The target is a putative LytTR family DNA-binding protein from Flavihumibacter petaseus: MENETIMQIDQIWVRKRGSLIPVPVMAIQYISVVNQHCMIHAGEFTLQVRYNLGTLQEWLPNDVFFRVHRKYVVNAKFVTTLRRNSVNIGEMQFPLSRANRRRLFEVLSQNRIGRRRRKASKPGLGA

The starting binder is a 122-residue nanobody, numbered sequentially rather than by an antibody scheme: QVQLVESGGGLVQPGGSLRLSCAASGFTFEYYVMGWYRQAPGKQRELVARFLIIFGAKYADSVKGRFTISGDNAKNTVYLQMNSLKPEDTAVYYCNARDASSDSGGGNPDYWGQGTQVTVSS

In silico complex, binder last:
């Protein structure tokens, strides 16, 4: 599992209206299942793909993308609030199981509320 | 019916190259994870490479930089280019296909080819 977390892709190509559109993997905020199809939410784009959520999750970096519900995978880098039974990306709220909460909390603690790094600074004499 | 037929195996010296082919019928590549697995005598079958057209390829650490999986959608064929072959690459190589579509049912089976023998020896 640990050796399988190395990301080997940085973007995917998704068809929209006959054109192929590159979607940077790290720009994907979350993926939802709607009417048996996955919807990829990336910034200003929402893109429908005909892949099952489990396959998409398997191909995405597992230290970044977390399955929080049978219908949702979220990018931990966009999480704004972690609650007991839910997680938010801005105003979007997603249901969250206890098992998935623990894993997500560990990642968020490392990336968001972990050790703050001080900026390199010299003793200054004011502006 | 999904059918997978491997070819291209053989005997090669260390440092040599081979290209395996997997001819597929009964489905379109776009919605399948295609893969190559190998099994040496007395060992369990292990993943070598996987390919899904919108994501590209993933490789086992032991073959990274030496093996390349690719596909030709027009010929419905997946390839495994194997360079810098080593004796430890000796195994039967199997092509695999797994349905990746958002089909309702969920439990689609894996499909396997018959295997092709690769032997790397002096």
């Amino acid at each position: 599992m640990e050796n399988e977390t190395i990301m080997q892709i940085d973007q995917i190509w998704v068809r929209k209206r006959g054109s192929l559109i590159p979607v940077p993997v790290m720009a994907i905020q979350y993926i939802s299942v709607v009417n048996q199809h996955c919807m990829i939410h990336a910034g200003e784009f929402t893109l429908q793909v005909r892949y099952n959520l489990g396959t998409l999750q398997e191909w995405l970096p597992n230290d970044v993308f977390f399955r929080v519900h049978r219908k949702y995978v979220v990018n931990a880098k966009f999480v704004t609030t972690l609650r007991r039974n839910s997680v938010n990306i801005g105003e979007m709220q997603f249901p969250l199981s206890r098992a998935n909460r623990r894993r997500l909390f560990e990642v968020l603690s490392q990336n968001r509320i972990g050790r703050r790094r001080r900026k390199a600074s010299k003793p200054g004499l004011g502006a | 019916q999904v059918q997978l037929v491997e070819s291209g195996g053989g005997l090669v010296q260390p440092g040599g190259s081979l290209r395996l082919s997997c001819a597929a019928s009964g489905f379109t590549f776009e919605y399948y994870v295609m893969g190559w697995y190998r099994q040496a005598p007395g060992k369990q079958r292990e993943l070598v490479a996987r390919f899904l057209i919108i994501f590209g390829a993933k490789y086992a650490d032991s073959v990274k930089g030496r093996f390349t999986i690719s596909g030709d959608n027009a010929k419905n064929t997946v390839y495994l280019q194997m360079n810098s072959l080593k004796p430890e690459d000796t195994a039967v190589y199997y092509c695999n296909a797994r349905d990746a579509s958002s089909d309702s049912g969920g439990g689609n089976p894996d499909y396997w080819g018959q295997g092709t023998q690769v032997t790397v020896s002096s």

The site centers on a target helix bearing Thr55, Leu56, Glu58 and Trp59. Beside it lie the hydrophobic Ile9, Ile12 and Leu60, and a loop carrying Arg50, Tyr51 and Asn52. The binder's CDR1 and CDR2 pack against Tyr51 and Trp59, while CDR3 hydrogen-bonds along that loop. All structures and effects on binding described here come from computation, not experiment. Each mutant is compared with the parent sequence, meaning the best design so far.

## Mutant 1: position 52

With p.Leu52Glu in CDR2, predicted affinity is far lower. The binder's Leu52 normally packs against both target Tyr51 and Trp59, and the mutant cannot be placed reliably. A carboxylate between two aromatic rings probably loses water without finding a compensating partner.

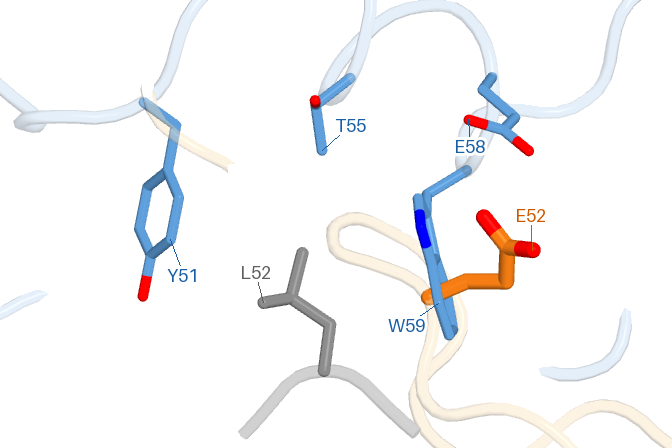
p.Leu52Glu is overlaid on the parent pose near Tyr51 and Trp59, with the old side chain gray, the new one orange and target residues blue. Each close-up shows one of several predicted models, with close polar atoms joined by dashes; a bond that most other predictions lack is treated as absent in the text.

## Mutant 2: positions 33 and 56

The pair p.Val33Ile and p.Gly56Arg scores below the parent sequence. In CDR1, isoleucine packs on target Trp59 as valine did. In CDR2, Gly56 only grazed Trp59, whereas arginine lies against target Trp13. Meanwhile, the binder's Ala100 loses its hydrogen bonds to target Asn52 and its packing on Thr55. That may outweigh the new contact, though either substitution could be responsible.

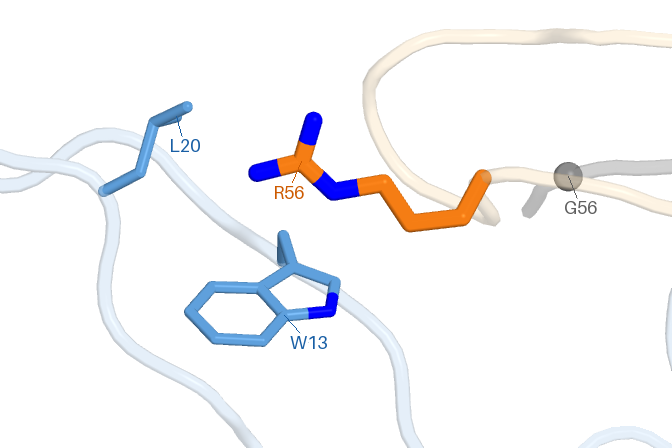
p.Gly56Arg is shown with target Trp13 and Leu20.

## Mutant 3: position 101

In CDR3, p.Ser101Gly underperforms in silico. Glycine keeps the backbone hydrogen bond to target Asn52, and the binder's Asp99 gains a salt bridge to target Arg50. However, binder Tyr31, Ala100 and Ser102 lose contacts with target Tyr51, Thr55 and His37, respectively. Added flexibility here may unsettle the neighbors.

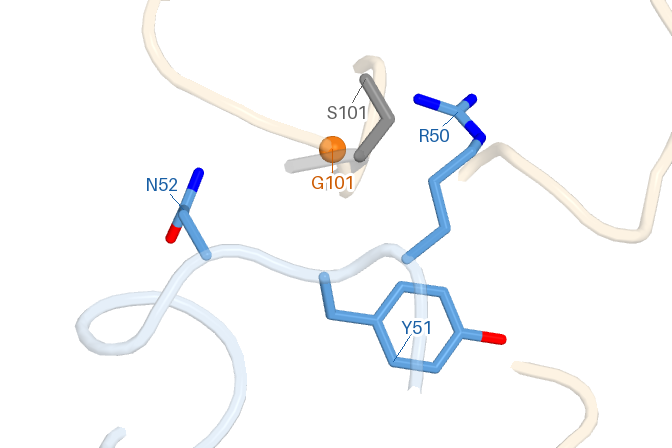
p.Ser101Gly is shown beside target Arg50, Tyr51 and Asn52.

## Mutant 4: positions 50 and 99

Predicted affinity is lower with p.Arg50Val and p.Asp99His. Valine keeps the packing of the binder's CDR2 Arg50 on target Trp59 but cannot make its salt bridge to Glu58. In CDR3, Asp99 hardly reached target Asn52, and histidine finds no stable partner. The pose shifts, exchanging some CDR3 contacts and separating binder Tyr31 from target Tyr51. The cost cannot be assigned to the salt bridge alone.

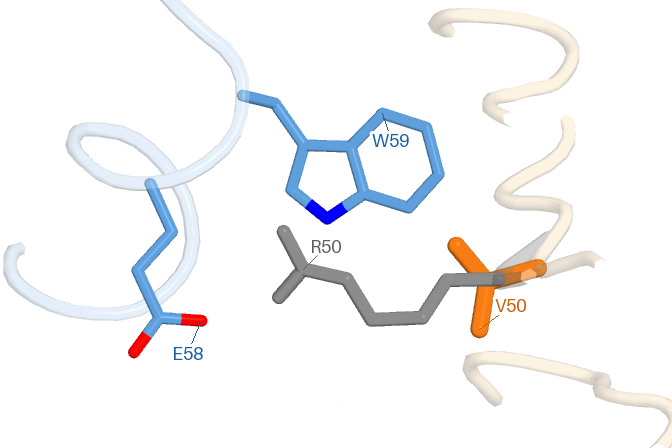
p.Arg50Val is shown with target Glu58 and Trp59.

## Mutant 5: positions 56 and 99

Combining p.Gly56Leu with p.Asp99Gln gives a mutant that scores far below the parent sequence. No dependable complex emerges, although both original residues were marginal to the interface. They may support the shapes of CDR2 and CDR3, but the contacts do not explain the result.

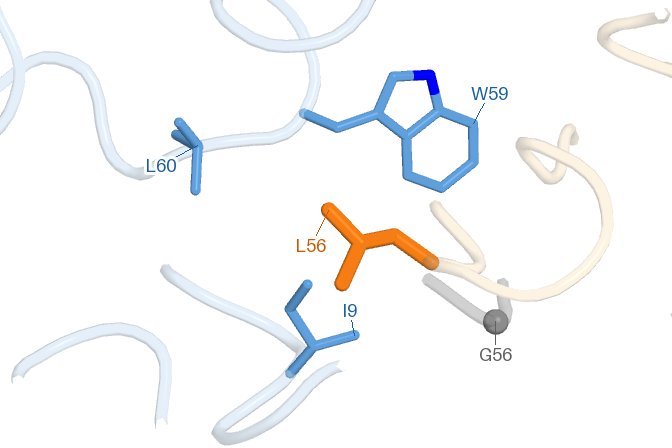
p.Gly56Leu is overlaid on the parent pose near target Ile9, Trp59 and Leu60.

## Mutant 6: positions 31 and 52

The mutant carrying p.Tyr31Trp and p.Leu52Met underperforms in silico. In CDR1, tryptophan retains tyrosine's packing on target Arg50 and Tyr51. Methionine keeps leucine's two aromatic partners and also reaches target Thr55. CDR3 suffers, though: Ala100 leaves target Tyr51, and Ser102 loses its His37 hydrogen bond and its packing on target Arg50. One or both replacements may crowd that loop.

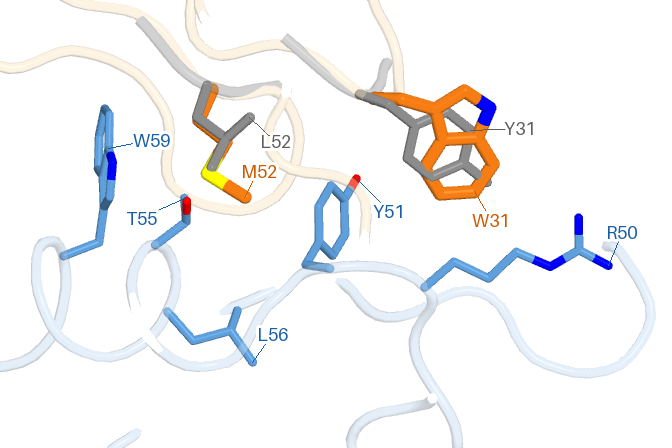
p.Leu52Met and p.Tyr31Trp are shown among target Arg50, Tyr51, Thr55 and Trp59.

## Mutant 7: position 33

Predicted affinity is higher with p.Val33Glu, and this mutant becomes the parent sequence. Valine simply packed on target Trp59. Glutamate preserves that packing and adds a hydrogen bond, presumably to the indole NH. The new bond appears to outweigh the like charge of target Glu58 nearby. In this design the binder's Arg50 still packs on Trp59 but no longer forms its salt bridge to Glu58.

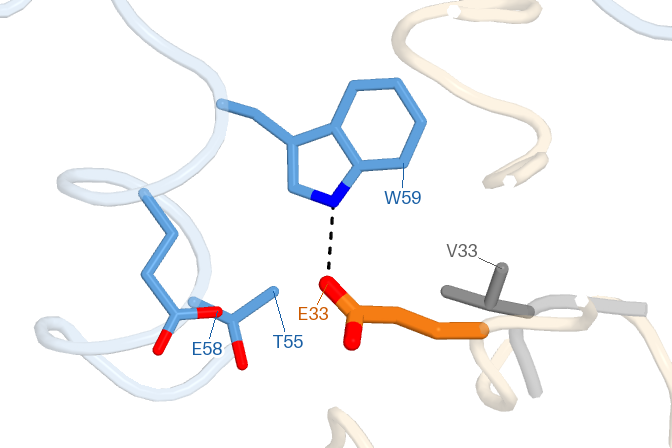
p.Val33Glu is shown with target Thr55, Glu58 and Trp59.

## Mutant 8: positions 53 and 55

Together in CDR2, p.Ile53Asp and p.Phe55Trp score far below the new parent sequence. Ile53 only brushed target Tyr51. Aspartate forms a salt bridge to target Arg15, but the binder's Glu30 loses its own bridge to that residue. Tryptophan keeps Phe55's packing on target Ile12, Leu56, Trp59 and Leu60 but loses Ile9, and the pose shifts. A poorly fitting larger ring and competition for Arg15 are both plausible causes.

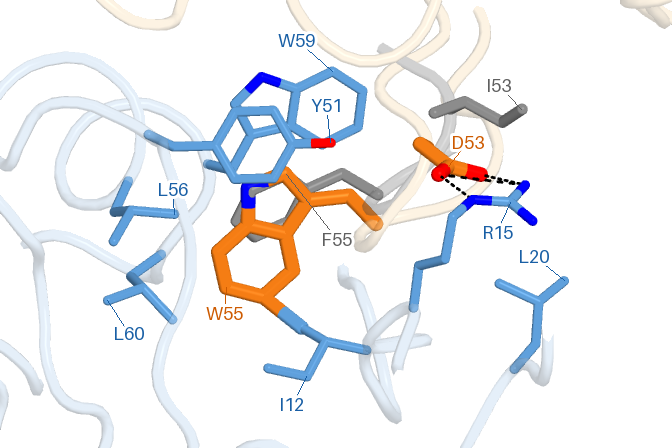
p.Phe55Trp and p.Ile53Asp are shown with target Ile12, Arg15, Leu56, Trp59 and Leu60.

## Mutant 9: position 104

Predicted affinity is essentially unchanged by p.Ser104Asp in CDR3, so the parent sequence stays. Serine scarcely met target Asn52. Aspartate packs against it, hydrogen-bonds to the target's Gly54 backbone and forms a salt bridge with Arg67. Binder Ser101 and Ser102 trade old backbone hydrogen bonds for other contacts, and Tyr31 leaves target Tyr51. Gains and losses seem to cancel.

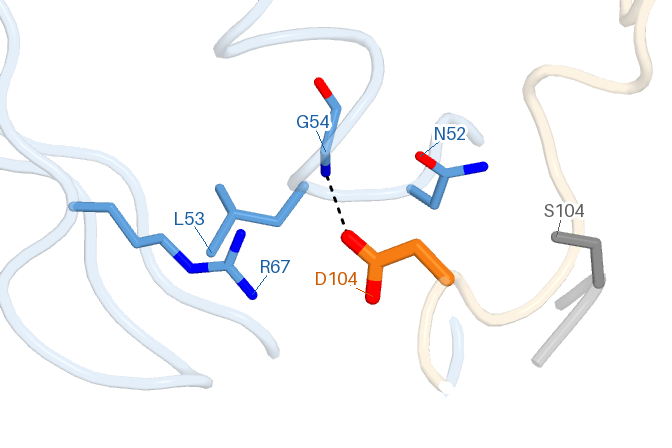
p.Ser104Asp is shown near target Asn52, Gly54 and Arg67, with the old binder overlaid on the new pose.

## Mutant 10: positions 31 and 33

In CDR1, p.Tyr31Val with p.Glu33Ser gives lower predicted affinity. Valine falls almost out of reach of target Arg50 and Tyr51, while serine gives up the hydrogen bond and most of the packing on Trp59. The pose shifts and CDR3 rearranges its hydrogen bonds. A new salt bridge from binder Glu30 to target Arg50 apparently cannot make up for the two shortened side chains.

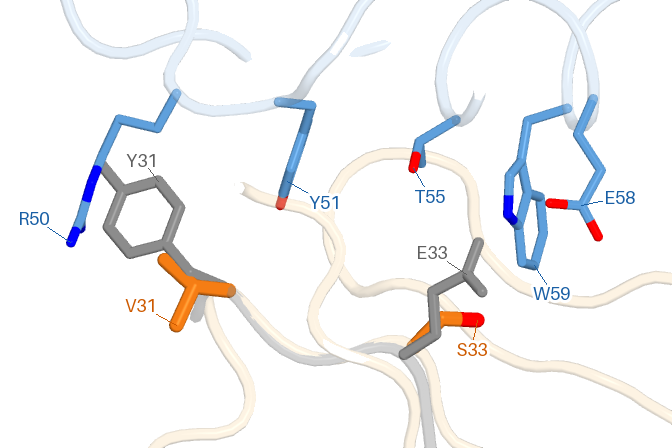
p.Glu33Ser and p.Tyr31Val are shown with target Arg50, Tyr51 and Trp59.

## Mutant 11: positions 50 and 102

The pair p.Arg50Ser and p.Ser102Gly scores about level with the parent sequence and is not kept. Serine at binder position 50 still packs on target Trp59, suggesting that arginine's length and charge are dispensable here. In CDR3, Gly102 loses serine's backbone hydrogen bond to target Arg50 and its packing on Arg50 and Tyr51, leaving a faint contact with Asn52. Binder Tyr31 also leaves Tyr51.

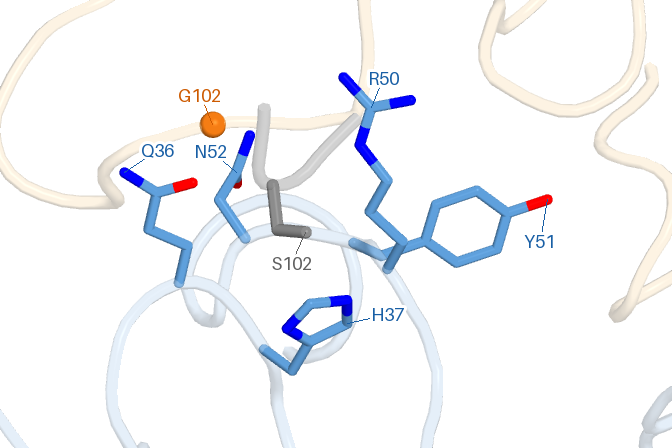
p.Ser102Gly is shown near target Arg50, Tyr51 and Asn52.

## Mutant 12: position 102

On its own, p.Ser102Gly performs much like the parent sequence in silico and is also set aside. The same serine contacts largely disappear, along with a salt bridge from binder Asp103 to target Arg50. This stretch of CDR3 therefore seems to contribute little overall. By comparison, p.Arg50Ser was probably close to neutral too.

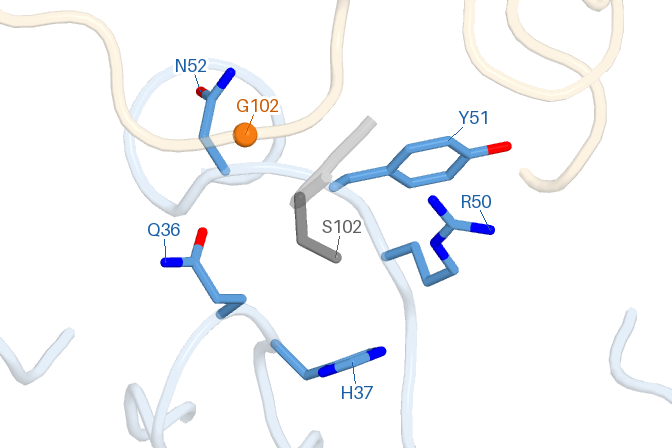
p.Ser102Gly is shown with target Gln36, His37, Arg50, Tyr51 and Asn52.

## Mutant 13: positions 55 and 101

Predicted affinity is far lower for p.Phe55His with p.Ser101Asp. The model finds no convincing binding mode. Histidine puts a smaller, polar ring where Phe55 filled the target's hydrophobic patch, and aspartate adds charge where Ser101's backbone bonded to target Asn52. Either could be disruptive.

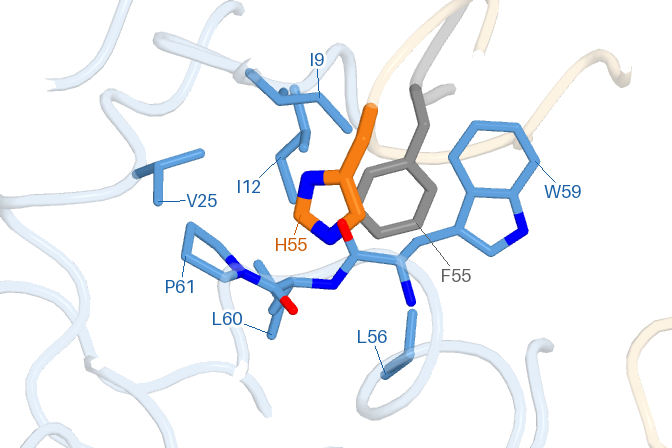
p.Phe55His is overlaid on the parent pose among target Ile9, Ile12, Leu56, Trp59 and Leu60.

## Mutant 14: positions 55 and 59

Paired with p.Tyr59Phe, p.Phe55His underperforms by a wide margin in silico. The pose is again uncertain. The binder's Tyr59, in CDR2, packed on target Met7, and phenylalanine removes only its hydroxyl. Histidine, common to both mutants, is the likelier cause, although it is never tested alone.

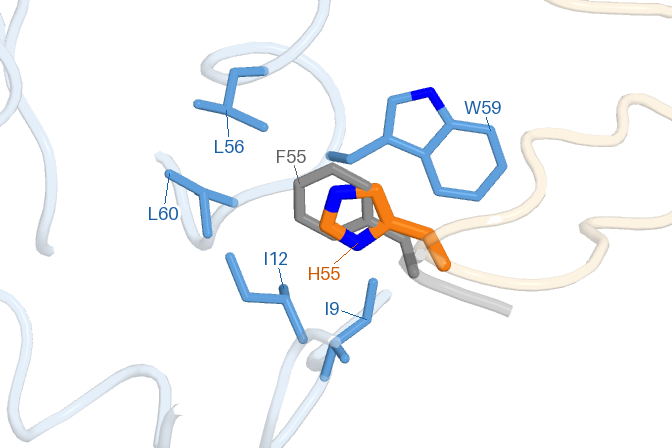
p.Phe55His is shown with target Ile9, Ile12, Leu56, Trp59 and Leu60.

## Mutant 15: positions 33 and 100

The combination of p.Glu33Leu and p.Ala100Val scores far below the parent sequence. It yields no trustworthy pose. Leucine cannot accept Glu33's hydrogen bond from target Trp59. Ala100 fitted against target Tyr51 and Thr55 while its backbone bonded to Asn52, and a branched valine may be too bulky there. The two effects cannot be separated.

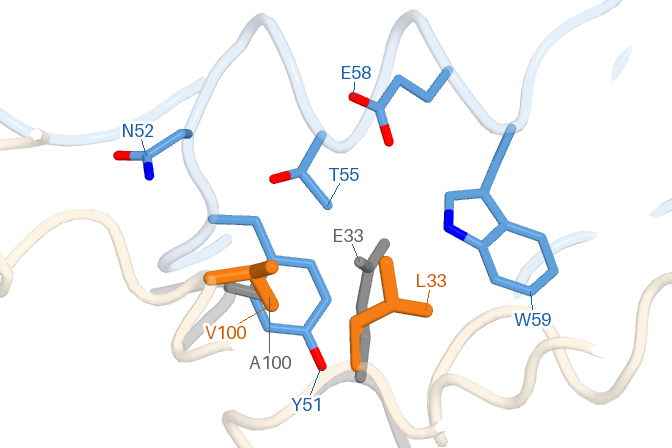
p.Ala100Val and p.Glu33Leu are shown with target Tyr51, Asn52, Thr55 and Trp59.

## Mutant 16: positions 50 and 53

With p.Arg50Leu and p.Ile53Ser, the binder outperforms the parent sequence in silico, and both substitutions are kept. Leucine packs on target Trp59 as arginine did, and serine, like isoleucine, only skims target Tyr51. Binder Ile54 loses packing on target Trp13, and Ala100 and Ser102 lose theirs on Tyr51, so the contacts do not account for the gain. Leucine may suit the indole better, or serine may remove a poorly buried hydrophobic group, but neither is tested alone.

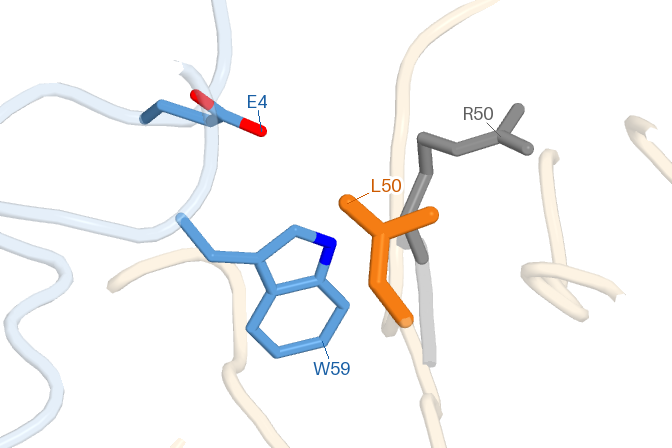
p.Arg50Leu is shown with target Glu4 and Trp59.

## What this target wants

The best design carries p.Val33Glu, p.Arg50Leu and p.Ile53Ser. Its predicted affinity is far higher than that of the starting binder, with moderate confidence in the modelled interface.

Its sequence is: QVQLVESGGGLVQPGGSLRLSCAASGFTFEYYEMGWYRQAPGKQRELVALFLSIFGAKYADSVKGRFTISGDNAKNTVYLQMNSLKPEDTAVYYCNARDASSDSGGGNPDYWGQGTQVTVSS

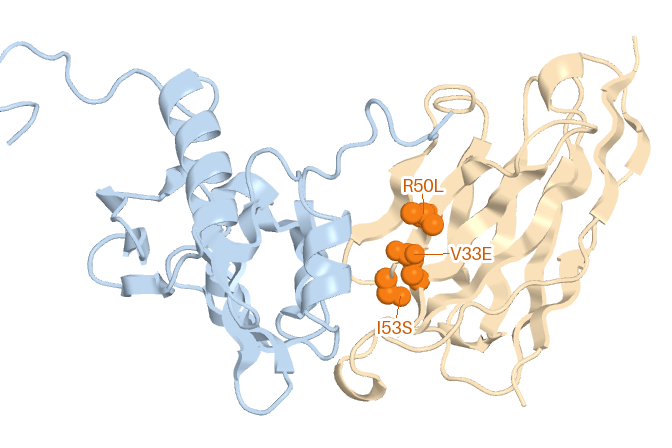
The final complex shows the target in pale blue and the binder in pale orange, with the substituted side chains as orange spheres.

The predictions favor a binder built around target Trp59 and Tyr51. That means leucine at binder position 52, touching both rings, and phenylalanine at 55, filling the patch of target Ile9, Ile12, Leu56, Trp59 and Leu60. Glutamate at binder position 33 both packs on and hydrogen-bonds to Trp59, and it is the only gain traced to a single substitution. Leucine at 50 and serine at 53 are favored as a pair.

The preferred designs also keep binder Tyr31 against the target's Arg50 and Tyr51, and a small Ala100 and Ser101 with their backbones bonded to target Asn52. Binder positions 102 and 104 tolerate the changes tried.

The predictions argue against a negative charge at binder position 52 and glycine at 101. Less certainly, because these were tested only in pairs, they disfavor histidine or tryptophan at 55, added bulk at 56 or 100, and replacing Tyr31 or Asp99. Extra salt bridges at the rim bring no predicted benefit when they come at the expense of existing contacts.